The target is a SnoaL-like domain-containing protein from Rhodobacter, with this sequence: MGKLDILRDWYDRVWIAGDLDAINDFFPQGTEATGIMPGLSLAPRDFAEFIPLMRSLVTDLRYEVLRHAEGDDWLWALLRFQGKTRRDHRPIDVSSQVAVRFTGDRFAEAYNMTDMITFFEQIGALPEQAMALCLMGEQLR

The starting binder is an antibody Fv, its VH called HC and its VL called LC below, each numbered sequentially from its first residue: VH: QVQLVESGGGLVKPGGSLRLSCVSSGFDLEFFQISWVRQAPGGGLEWVANIRLQEGKKYYVDSVKGRFTSSRDNTKNSLFLQLNSLRAEDTGIYYCTRLFLFGDNWGQGTLVTVSS VL: DVVLTQSPLSLPVILGQPASISCRSSQSLLDDSGNNYLNWFQQRPGQSPRRLIYKASKRASGVPERFSGSGSGTDFTLEISRVEAEDVGIYYCMQDLEHTYTFGQGTKVEIK

Predicted starting complex, target first:
């Protein structure tokens, strides 16, 4: 009903439940999301490929909306995503921000900023303290 | 680390059947679309099938509809492609592949020969 | 049915020189979002295919910068800016606009 309720429904159905057929209920044709992959905008069809990649790395995914703000057609939200690594069941706990412009009850455009460095550390793809290492001059390859 | 391996190819007469297997390691098949692509003698590639088992969605090239079916072993990272009513034009190397947004994984292929 | 026609089918190349392969589609590969669903694959001798380009112009992970794709709608081009010996093989365009895919006939690239 409200913008935040629509955003929650998006995460609940698509990300938590993995219902890829629901993506088109939120993203009409001609809309795209940015900030997920460098230099790449994701159309609705691209989410059907991208979401399984992410969900294959985590289990017990859940989220909490920590803050939100609305103005005109826009919703901004600060989120916390938690779960376990699928491989070895270690904790995942990362923050994310999203700004969404709505047309009616559907997304018109979306911008994401998720703490992917922490996520990749938590799944074991990056060394611990990767950001600190890089800031101190290490090259991680 | 990530690997796909095909097996189950062989020589059969027209009208015969084979069951191909695609086994993954390093990832869980249920999260991904798996494609079957075949390569005829002389080099051409032909898409055969797109299979998303978790969603129950399966698409086949028209020339194999009703003859080829797919399934997943519930206890293993295996995808099967059942080839029925085989014809000479089905001859080729069969690859299973994971084709996704910015990358791909391919097996090494299994040879199917349909000859009288 | 979407038909992809590659040109040329055989392409002799000179090491260090540019090379170009064309792919023409019988129908537009633009979706309603303005994305072109045209891919390029490389198959080296004795190997399985690998993706080079997706969405007409985006390089797949690990693909060298010398490979680039361009085009829109029905006309697409793969370019190799400086051919290397390892670029020998067969190159295929492929469309994935809808749930069923089609490959071009292939272009065999050989060193002169």
């Amino acid at each position: 009903m409200g913008k935040l309720d629509i955003l929650r429904d998006w995460y609940d159905r698509v990300w938590i439940a993995g219902d890829l057929d629901a993506i088109n209920d939120f993203f009409p044709q001609g809309t795209e999301a940015t900030g997920i992959m460098p230099g790449l905008s994701l159309a609705p069809r691209d989410f059907a490929e991208f979401i399984p990649l992410m969900r294959s790395l985590v289990t017990d995914l859940r989220y909490e909306v920590l803050r939100h703000a609305e103005g005109d057609d826009w919703l901004w939200a600060l989120l916390r995503f938690q779960g376990k690594t699928r491989r070895d069941h270690r904790p995942i706990d990362v923050s994310s921000q999203v700004a969404v412009r709505f047309t009616g009850d559907r997304f018109a455009e979306a911008y994401n900023m998720t703490d992917m460095i922490t996520f990749f550390e938590q799944i074991g793809a990056l060394p611990e303290q990767a950001m600190a290492l890089c800031l101190m001059g290490e090259q991680l390859r | 680390q990530v690997q796909l391996v095909e097996s189950g190819g062989g020589l059969v007469k027209p009208g015969g059947s084979l069951r191909l297997s695609c086994v993954s390691s390093g990832f869980d098949l249920e999260f991904f679309q798996i494609s079957w692509v075949r390569q005829a003698p002389g080099g051409g590639l032909e898409w055969v099938a797109n299979i998303r088992l978790q969603e129950g969605k399966k698409y086949y090239v028209d020339s194999v509809k009703g003859r080829f079916t797919s399934s997943r072993d519930n206890t293993k990272n295996s995808l099967f492609l059942q080839l029925n009513s085989l014809r000479a034009e089905d001859t080729g190397i069969y690859y299973c592949t994971r084709l996704f947004l910015f990358g791909d994984n391919w097996g090494q292929g299994t040879l199917v020969t349909v000859s009288s | 049915d979407v038909v992809l026609t590659q040109s040329p089918l055989s392409l002799p190349v000179i090491l260090g020189q540019p090379a170009s392969i064309s792919c023409r589609s019988s129908q537009s590969l633009l979706d309603d979002s303005g994305n072109n669903y045209l891919n390029w694959f490389q198959q080296r001798p004795g190997q399985s295919p690998r993706r080079l380009i997706y969405k007409a112009s985006k390089r797949a992970s690990g693909v060298p910068e010398r490979f680039s794709g361009s085009g829109s709608g029905t006309d697409f081009t793969l370019e190799i800016s400086r051919v290397e010996a390892e670029d020998v093989g067969i190159y295929y365009c492929m469309q994935d606009l809808e749930h069923t895919y089609t490959f071009g006939q292939g272009t065999k690239v050989e060193i002169k």

Every structure and every outcome below was computed, and the verdicts rest on predicted interface scores, not on measured affinities.

## Variant 1: HC F31->K / LC E98->Q

HC F31, in CDR-H1, packed against the target's R55, S56 and R86. LC E98, in CDR-L3, only grazed the target's R45. The predicted consequence for complex formation was no real difference, so the best design so far remained the starting one. K31 kept just a light touch on the target's P52, and LC D96 lost its salt bridge with R45. In return, LC K55 and K58 formed hydrogen bonds to the backbone of the target's S41 and G39, which may have offset the lost aromatic packing.

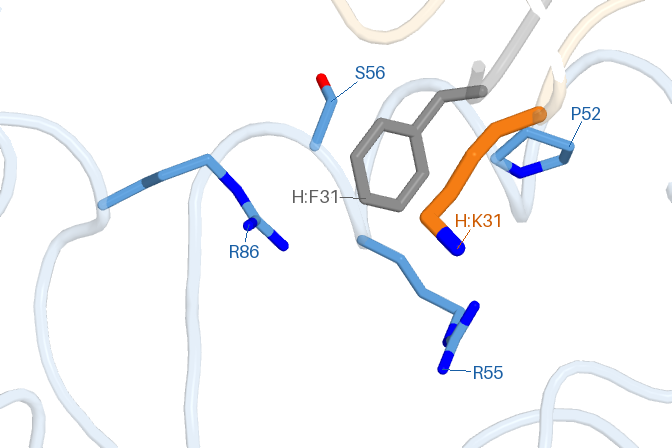
Close-up of HC F31->K near the target's P52, R55, S56 and R86, with the old side chain in gray, the new one in orange and target residues in blue. In every panel, a dashed line is a polar contact in that particular model; a bond that most other predictions lack is treated as absent in the text.

## Variant 2: HC F31->Y / HC L99->H

This pair returned to HC F31 and its packing on the target's R55, S56 and R86, and added HC L99, a CDR-H3 residue at the edge of the target's E49. The variant may well bind less tightly than the best design so far, according to the prediction, and it was not kept. Y31 still packed on S56 and R86 and gained a hydrogen bond to R86, while H99 touched E49 as lightly as leucine had. These contacts don't explain the decline.

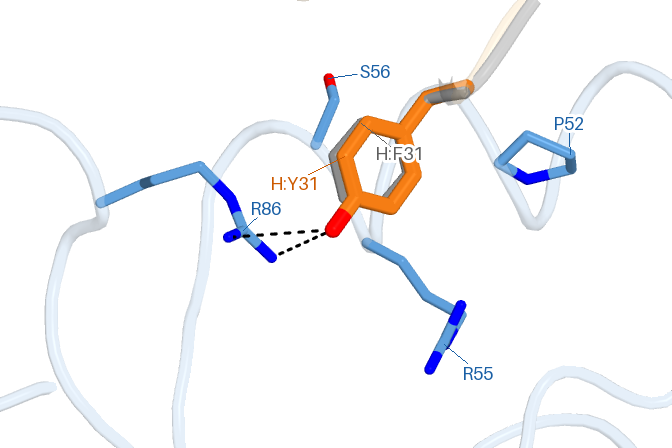
Close-up of HC F31->Y near the target's P52, R55, S56 and R86.

## Variant 3: HC F31->V / HC F102->H / LC D96->Q

Besides F31, this variant changed HC F102, a CDR-H3 residue packed on the target's M37 and L53, and LC D96 in CDR-L3, which held the target's R45 through a salt bridge and a backbone hydrogen bond. Binding was called much weaker than for the best design so far, again as a prediction, and the variant was dropped. The model could not place it reliably on the target, so there are no new contacts to read. Replacing two aromatic phenylalanines with a smaller and a more polar residue may have cost too much packing, though the three substitutions can't be separated.

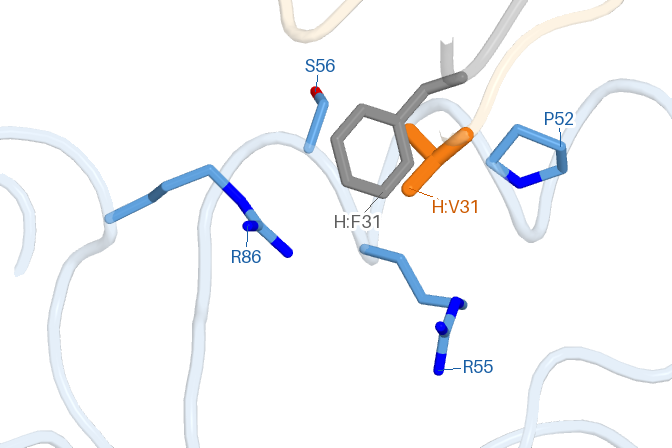
Close-up of HC F31->V near the target's P52, R55, S56 and R86.

## Variant 4: LC Y54->L / LC D96->Q

LC Y54, a framework residue, brushed the target's L40; LC D96 again held R45. Here the expected consequence for complex formation was no difference, and the best design so far stayed in place. L54 made no lasting contact and Q96 only skimmed R45. Elsewhere, HC F31 reached P52, and HC L53 packed on the target's L20 and P52. This extra greasy contact may have made up for the lost charge pairing.

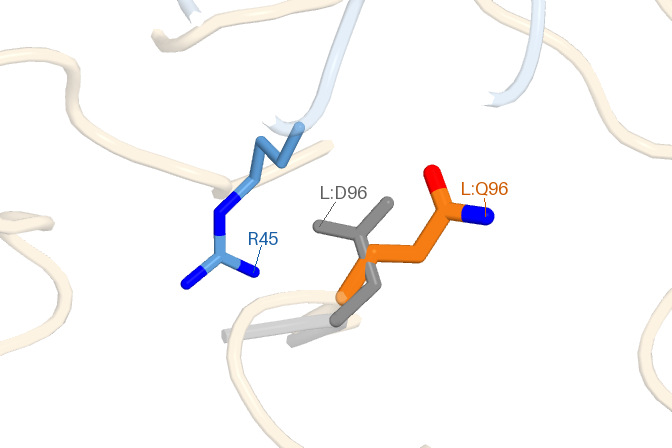
Close-up of LC D96->Q near the target's R45.

## Variant 5: HC F31->R / HC K57->F / LC Y54->M

The old residues were HC F31 on its R55, S56 and R86 patch, HC K57 in CDR-H2, which formed a salt bridge with the target's D21, and LC Y54 at the edge of L40. This variant may well bind far less tightly than the best design so far, in the model's estimate, and was set aside. No trustworthy placement on the target emerged. R31 would bring positive charge toward two target arginines, but K31 had been tolerated, so charge alone is not a sufficient explanation.

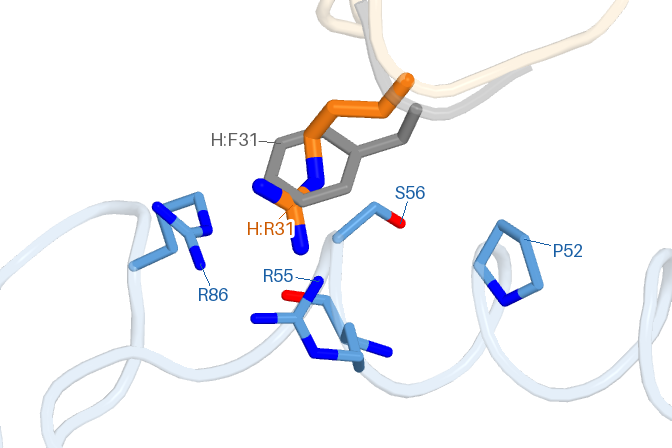
Close-up of HC F31->R laid onto the earlier design's pose, near the target's P52, R55, S56 and R86.

## Variant 6: HC F31->G / LC Y37->F

HC F31 was changed again, this time with LC Y37, a CDR-L1 residue packed on the target's R45. The predicted binding call was weakened relative to the best design so far, which therefore stayed. F37 still packed on R45, but G31 merely skimmed P52, and HC F102 lost its contact with M37. Glycine has no side chain to fill the space phenylalanine had occupied, a likely contributor to the loss.

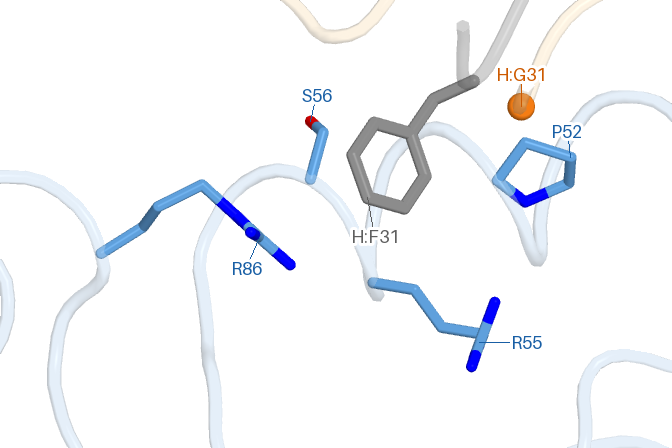
Close-up of HC F31->G near the target's P52, R55, S56 and R86.

## Variant 7: HC F31->D / HC F32->Y / LC D32->N

Next to F31 in CDR-H1, HC F32 packed on the target's P52, L53 and S56. LC D32, in CDR-L1, packed on the target's Q29. The consequence for complex formation was a large predicted loss, and the substitutions were not carried forward. Y32 kept P52 and L53 and added a hydrogen bond to S56, but D31 just grazed P52 and N32 just grazed G30. D31 is negatively charged and the target has arginines nearby, yet that apparently did not replace the bulk of an aromatic ring.

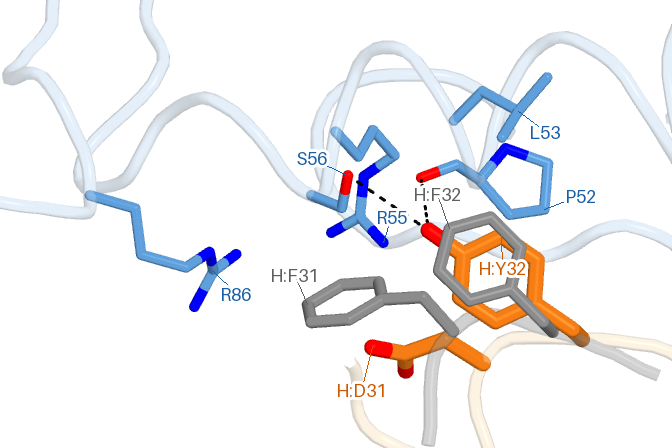
Close-up of HC F31->D and HC F32->Y near the target's P52, L53, R55, S56 and R86.

## Variant 8: HC E55->G / HC F100->D / LC Y37->Q

HC E55, in CDR-H2, lightly touched the target's L20, HC F100, in CDR-H3, lightly touched E49, and LC Y37 packed on R45. The variant may well bind as tightly as the best design so far, by prediction, but did not replace it. G55 lost its contact, D100 packed on E49, and Q37 still covered R45. HC F31 gained P52 and HC F102 gained the target's F50, while HC K57 lost its salt bridge with D21. Gains and losses may simply have balanced.

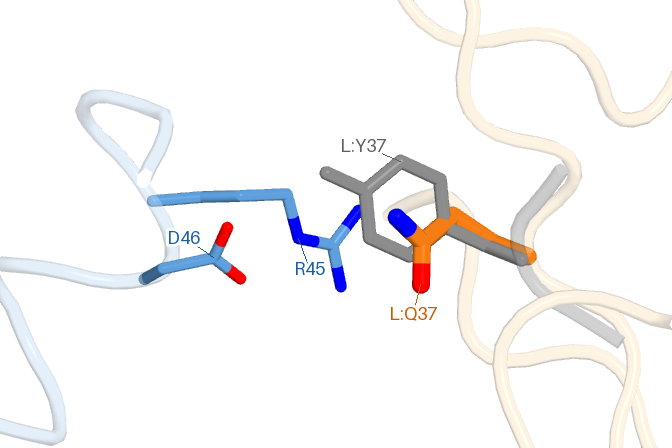
Close-up of LC Y37->Q near the target's R45 and D46.

## Variant 9: HC F100->I / LC S33->H

HC F100 still sat at the edge of E49, and LC S33, in CDR-L1, hydrogen-bonded to the backbone of the target's G30. Binding was predicted to be unchanged relative to the best design so far, which was retained. I100 packed on L53. H33 kept the hydrogen bond and, being larger, spread over Q29, G30, A43 and P44. HC L101 lost its packing on L40, which may have canceled some of the benefit.

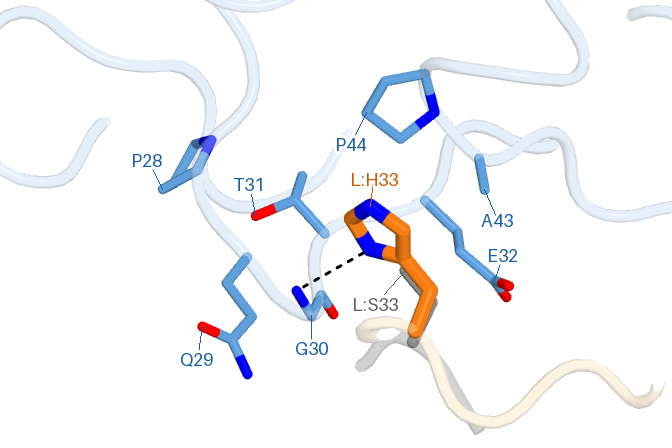
Close-up of LC S33->H near the target's P28, Q29, G30, T31, E32, A43 and P44.

## Variant 10: HC F31->E / HC F102->L / LC Y37->S

Three packing residues changed together: HC F31 on R55, S56 and R86, HC F102 on M37 and L53, and LC Y37 on R45. The modelled consequence for complex formation was a large loss, and the best design so far was unchanged. E31 and L102 made only glancing contacts, although S37 did hydrogen-bond to R45. The shared loss of aromatic surface is a reasonable suspect, but no single substitution can be blamed.

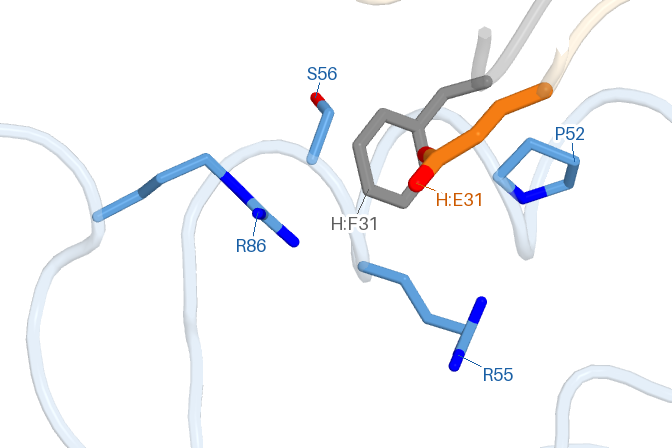
Close-up of HC F31->E near the target's P52, R55, S56 and R86.

## Variant 11: HC R52->G / LC Y37->R

HC R52, in CDR-H2, skimmed the target's L20, A48 and P52, and LC Y37 packed on R45. This variant may well bind more tightly than the best design so far, the prediction suggests, and it took over that role. G52 made no steady contact. R37 packed on R45 despite their like charges and formed a salt bridge with the target's D46; that pairing of opposite charges may have helped. LC S33 also gained a hydrogen bond to Q29, and LC Y54 packed on L40.

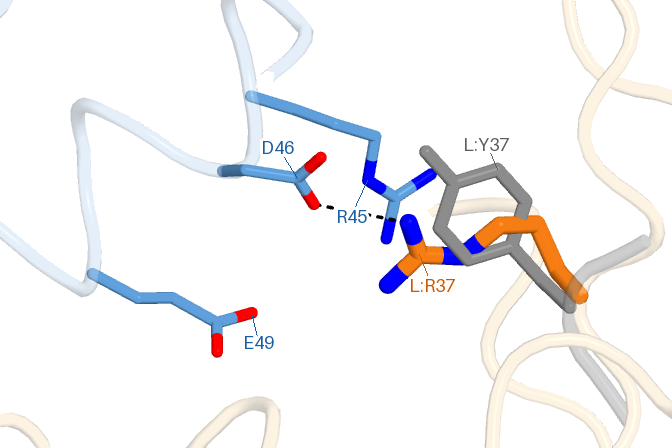
Close-up of LC Y37->R near the target's R45, D46 and E49.

## Variant 12: LC D32->E / LC R37->Y

From the new best, LC D32, which packed on Q29, was changed along with LC R37, which was returned to the original tyrosine. The binding call was a predicted tie with the best design so far, and R37 stayed. E32 still packed on Q29. Y37 packed on R45 but lost the salt bridge with D46, so that bridge may be worth little by itself, unless E32 compensated.

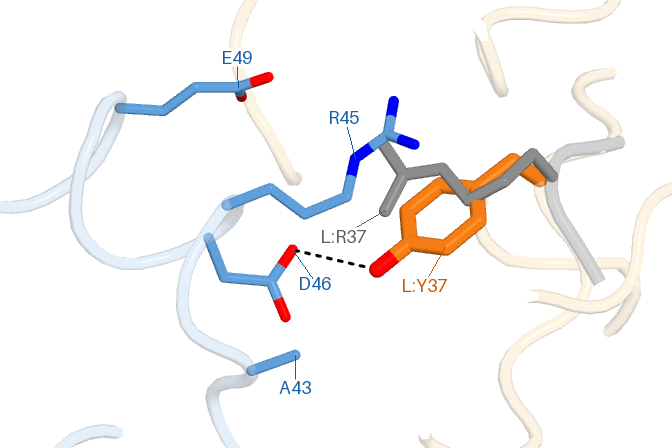
Close-up of LC R37->Y near the target's A43, R45, D46 and E49.

## Variant 13: LC S33->D / LC R37->S

LC S33 hydrogen-bonded to Q29 and to the backbone of G30, and LC R37 held D46 while packing on R45. No difference in complex formation was predicted, and the best design so far was kept. D33 held the G30 backbone and packed on A43 and P44; S37 hydrogen-bonded to R45. LC D31 gained a salt bridge with R45, but HC L101 and LC Y54 both lost L40, a mixture consistent with a tie.

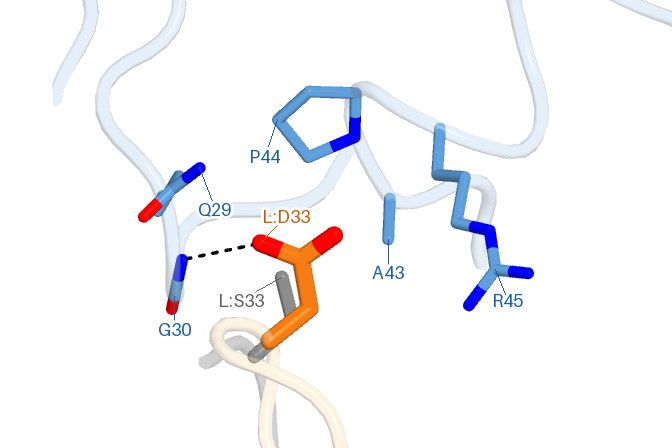
Close-up of LC S33->D near the target's Q29, G30, A43, P44 and R45.

## Variant 14: HC Q54->N / HC F100->H / LC N35->H

HC Q54, in CDR-H2, had no steady contact, HC F100 grazed E49, and LC N35, in CDR-L1, hydrogen-bonded to the target's E32. The variant may well bind more tightly than the best design so far, on the model's evidence, and replaced it. H100 hydrogen-bonded to the backbone of E49 and packed on E49 and L53, and H35 kept the bond to E32. HC F102 spread onto L40 and F50. Histidine is both aromatic and polar, which may suit position 100, though the other two substitutions came with it.

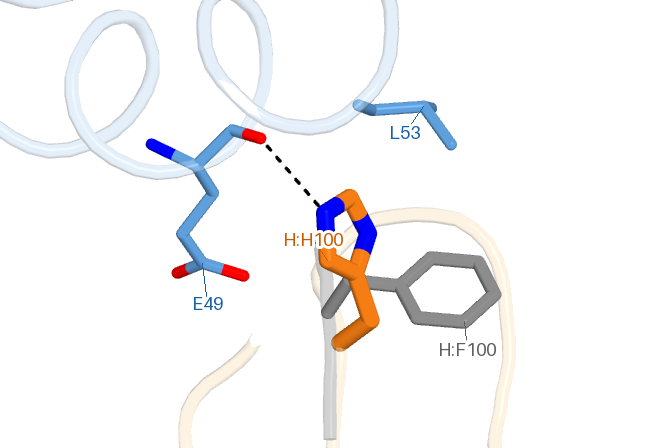
Close-up of HC F100->H near the target's E49 and L53.

## Variant 15: HC L99->I / LC S33->D

HC L99 sat at the edge of E49, and LC S33 now hydrogen-bonded to Q29. Binding was predicted to be improved relative to the best design so far, and both substitutions were carried forward. I99 touched E49 no more than leucine had. D33 hydrogen-bonded to the backbone of G30 and R45 and packed on A43 and P44. Its longer, charged side chain may have helped it engage more of this loop than serine could.

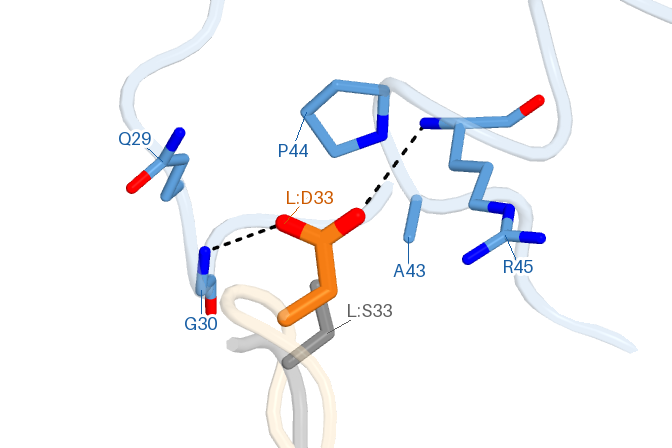
Close-up of LC S33->D near the target's Q29, G30, A43, P44 and R45.

## Variant 16: HC H100->F / LC L97->D

HC H100, hydrogen-bonded to the backbone of E49 and packed on E49 and L53, was returned to phenylalanine. LC L97, in CDR-L3, made a backbone hydrogen bond to R45. The consequence for complex formation was a large predicted loss, and the best design so far stood. D97 kept its backbone bond, but F100 only grazed E49, and HC F102 lost L40 and F50. Phenylalanine can't replace histidine's polar contact, a plausible part of the loss, though L97->D may also have contributed.

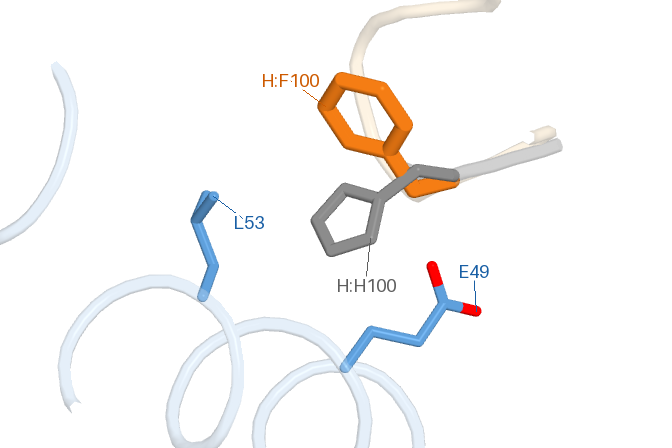
Close-up of HC H100->F near the target's E49 and L53.

## The final design

The overall best was therefore variant 15, which carries HC R52->G, Q54->N, L99->I and F100->H with LC S33->D, N35->H and Y37->R. It was predicted to bind far better than the starting design: VH: QVQLVESGGGLVKPGGSLRLSCVSSGFDLEFFQISWVRQAPGGGLEWVANIGLNEGKKYYVDSVKGRFTSSRDNTKNSLFLQLNSLRAEDTGIYYCTRIHLFGDNWGQGTLVTVSS VL: DVVLTQSPLSLPVILGQPASISCRSSQSLLDDDGHNRLNWFQQRPGQSPRRLIYKASKRASGVPERFSGSGSGTDFTLEISRVEAEDVGIYYCMQDLEHTYTFGQGTKVEIK

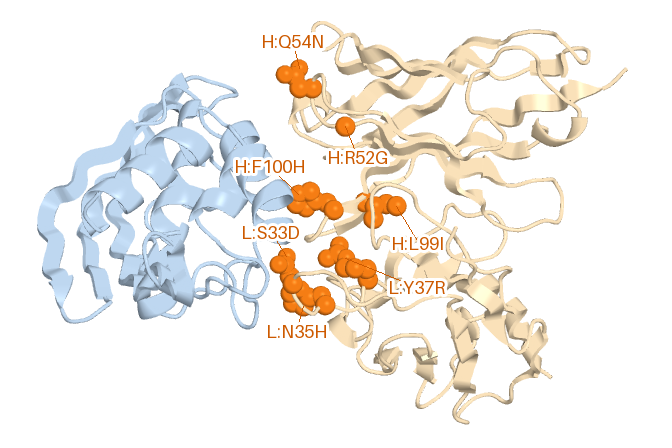
The whole final complex, with the target in pale blue, the binder in pale orange and the side chains that differ from the start as orange spheres.

## What this target wants from a binder

The predictions favor an aromatic heavy-chain core. HC F31, F32 and F102 cover a surface formed by the target's M37, L40, F50, P52, L53, R55, S56 and R86. No replacement at these positions improved the design, and most came with losses. Lysine at 31 was tolerated, and every one of these substitutions had company, so the case for phenylalanine is strong but not proven.

At HC 100, a side chain that both packs and hydrogen-bonds looks best: histidine engaged E49 and L53, whereas aspartate and isoleucine only tied in the earlier background. On the light chain, position 33 favors a polar side chain that can reach the backbone of G30, with aspartate the leading choice. Position 35 can hold E32 with asparagine or histidine.

Position 37 is more forgiving. Arginine arrived with a gain, but tyrosine and serine later tied with it, so its own value is unsettled. The salt bridge from LC D96 to R45 also seems dispensable, since a variant without D96 tied. What the predictions advise against most clearly is trimming several of the heavy chain's aromatic contacts at once, or expecting a new charge at HC 31 to replace them.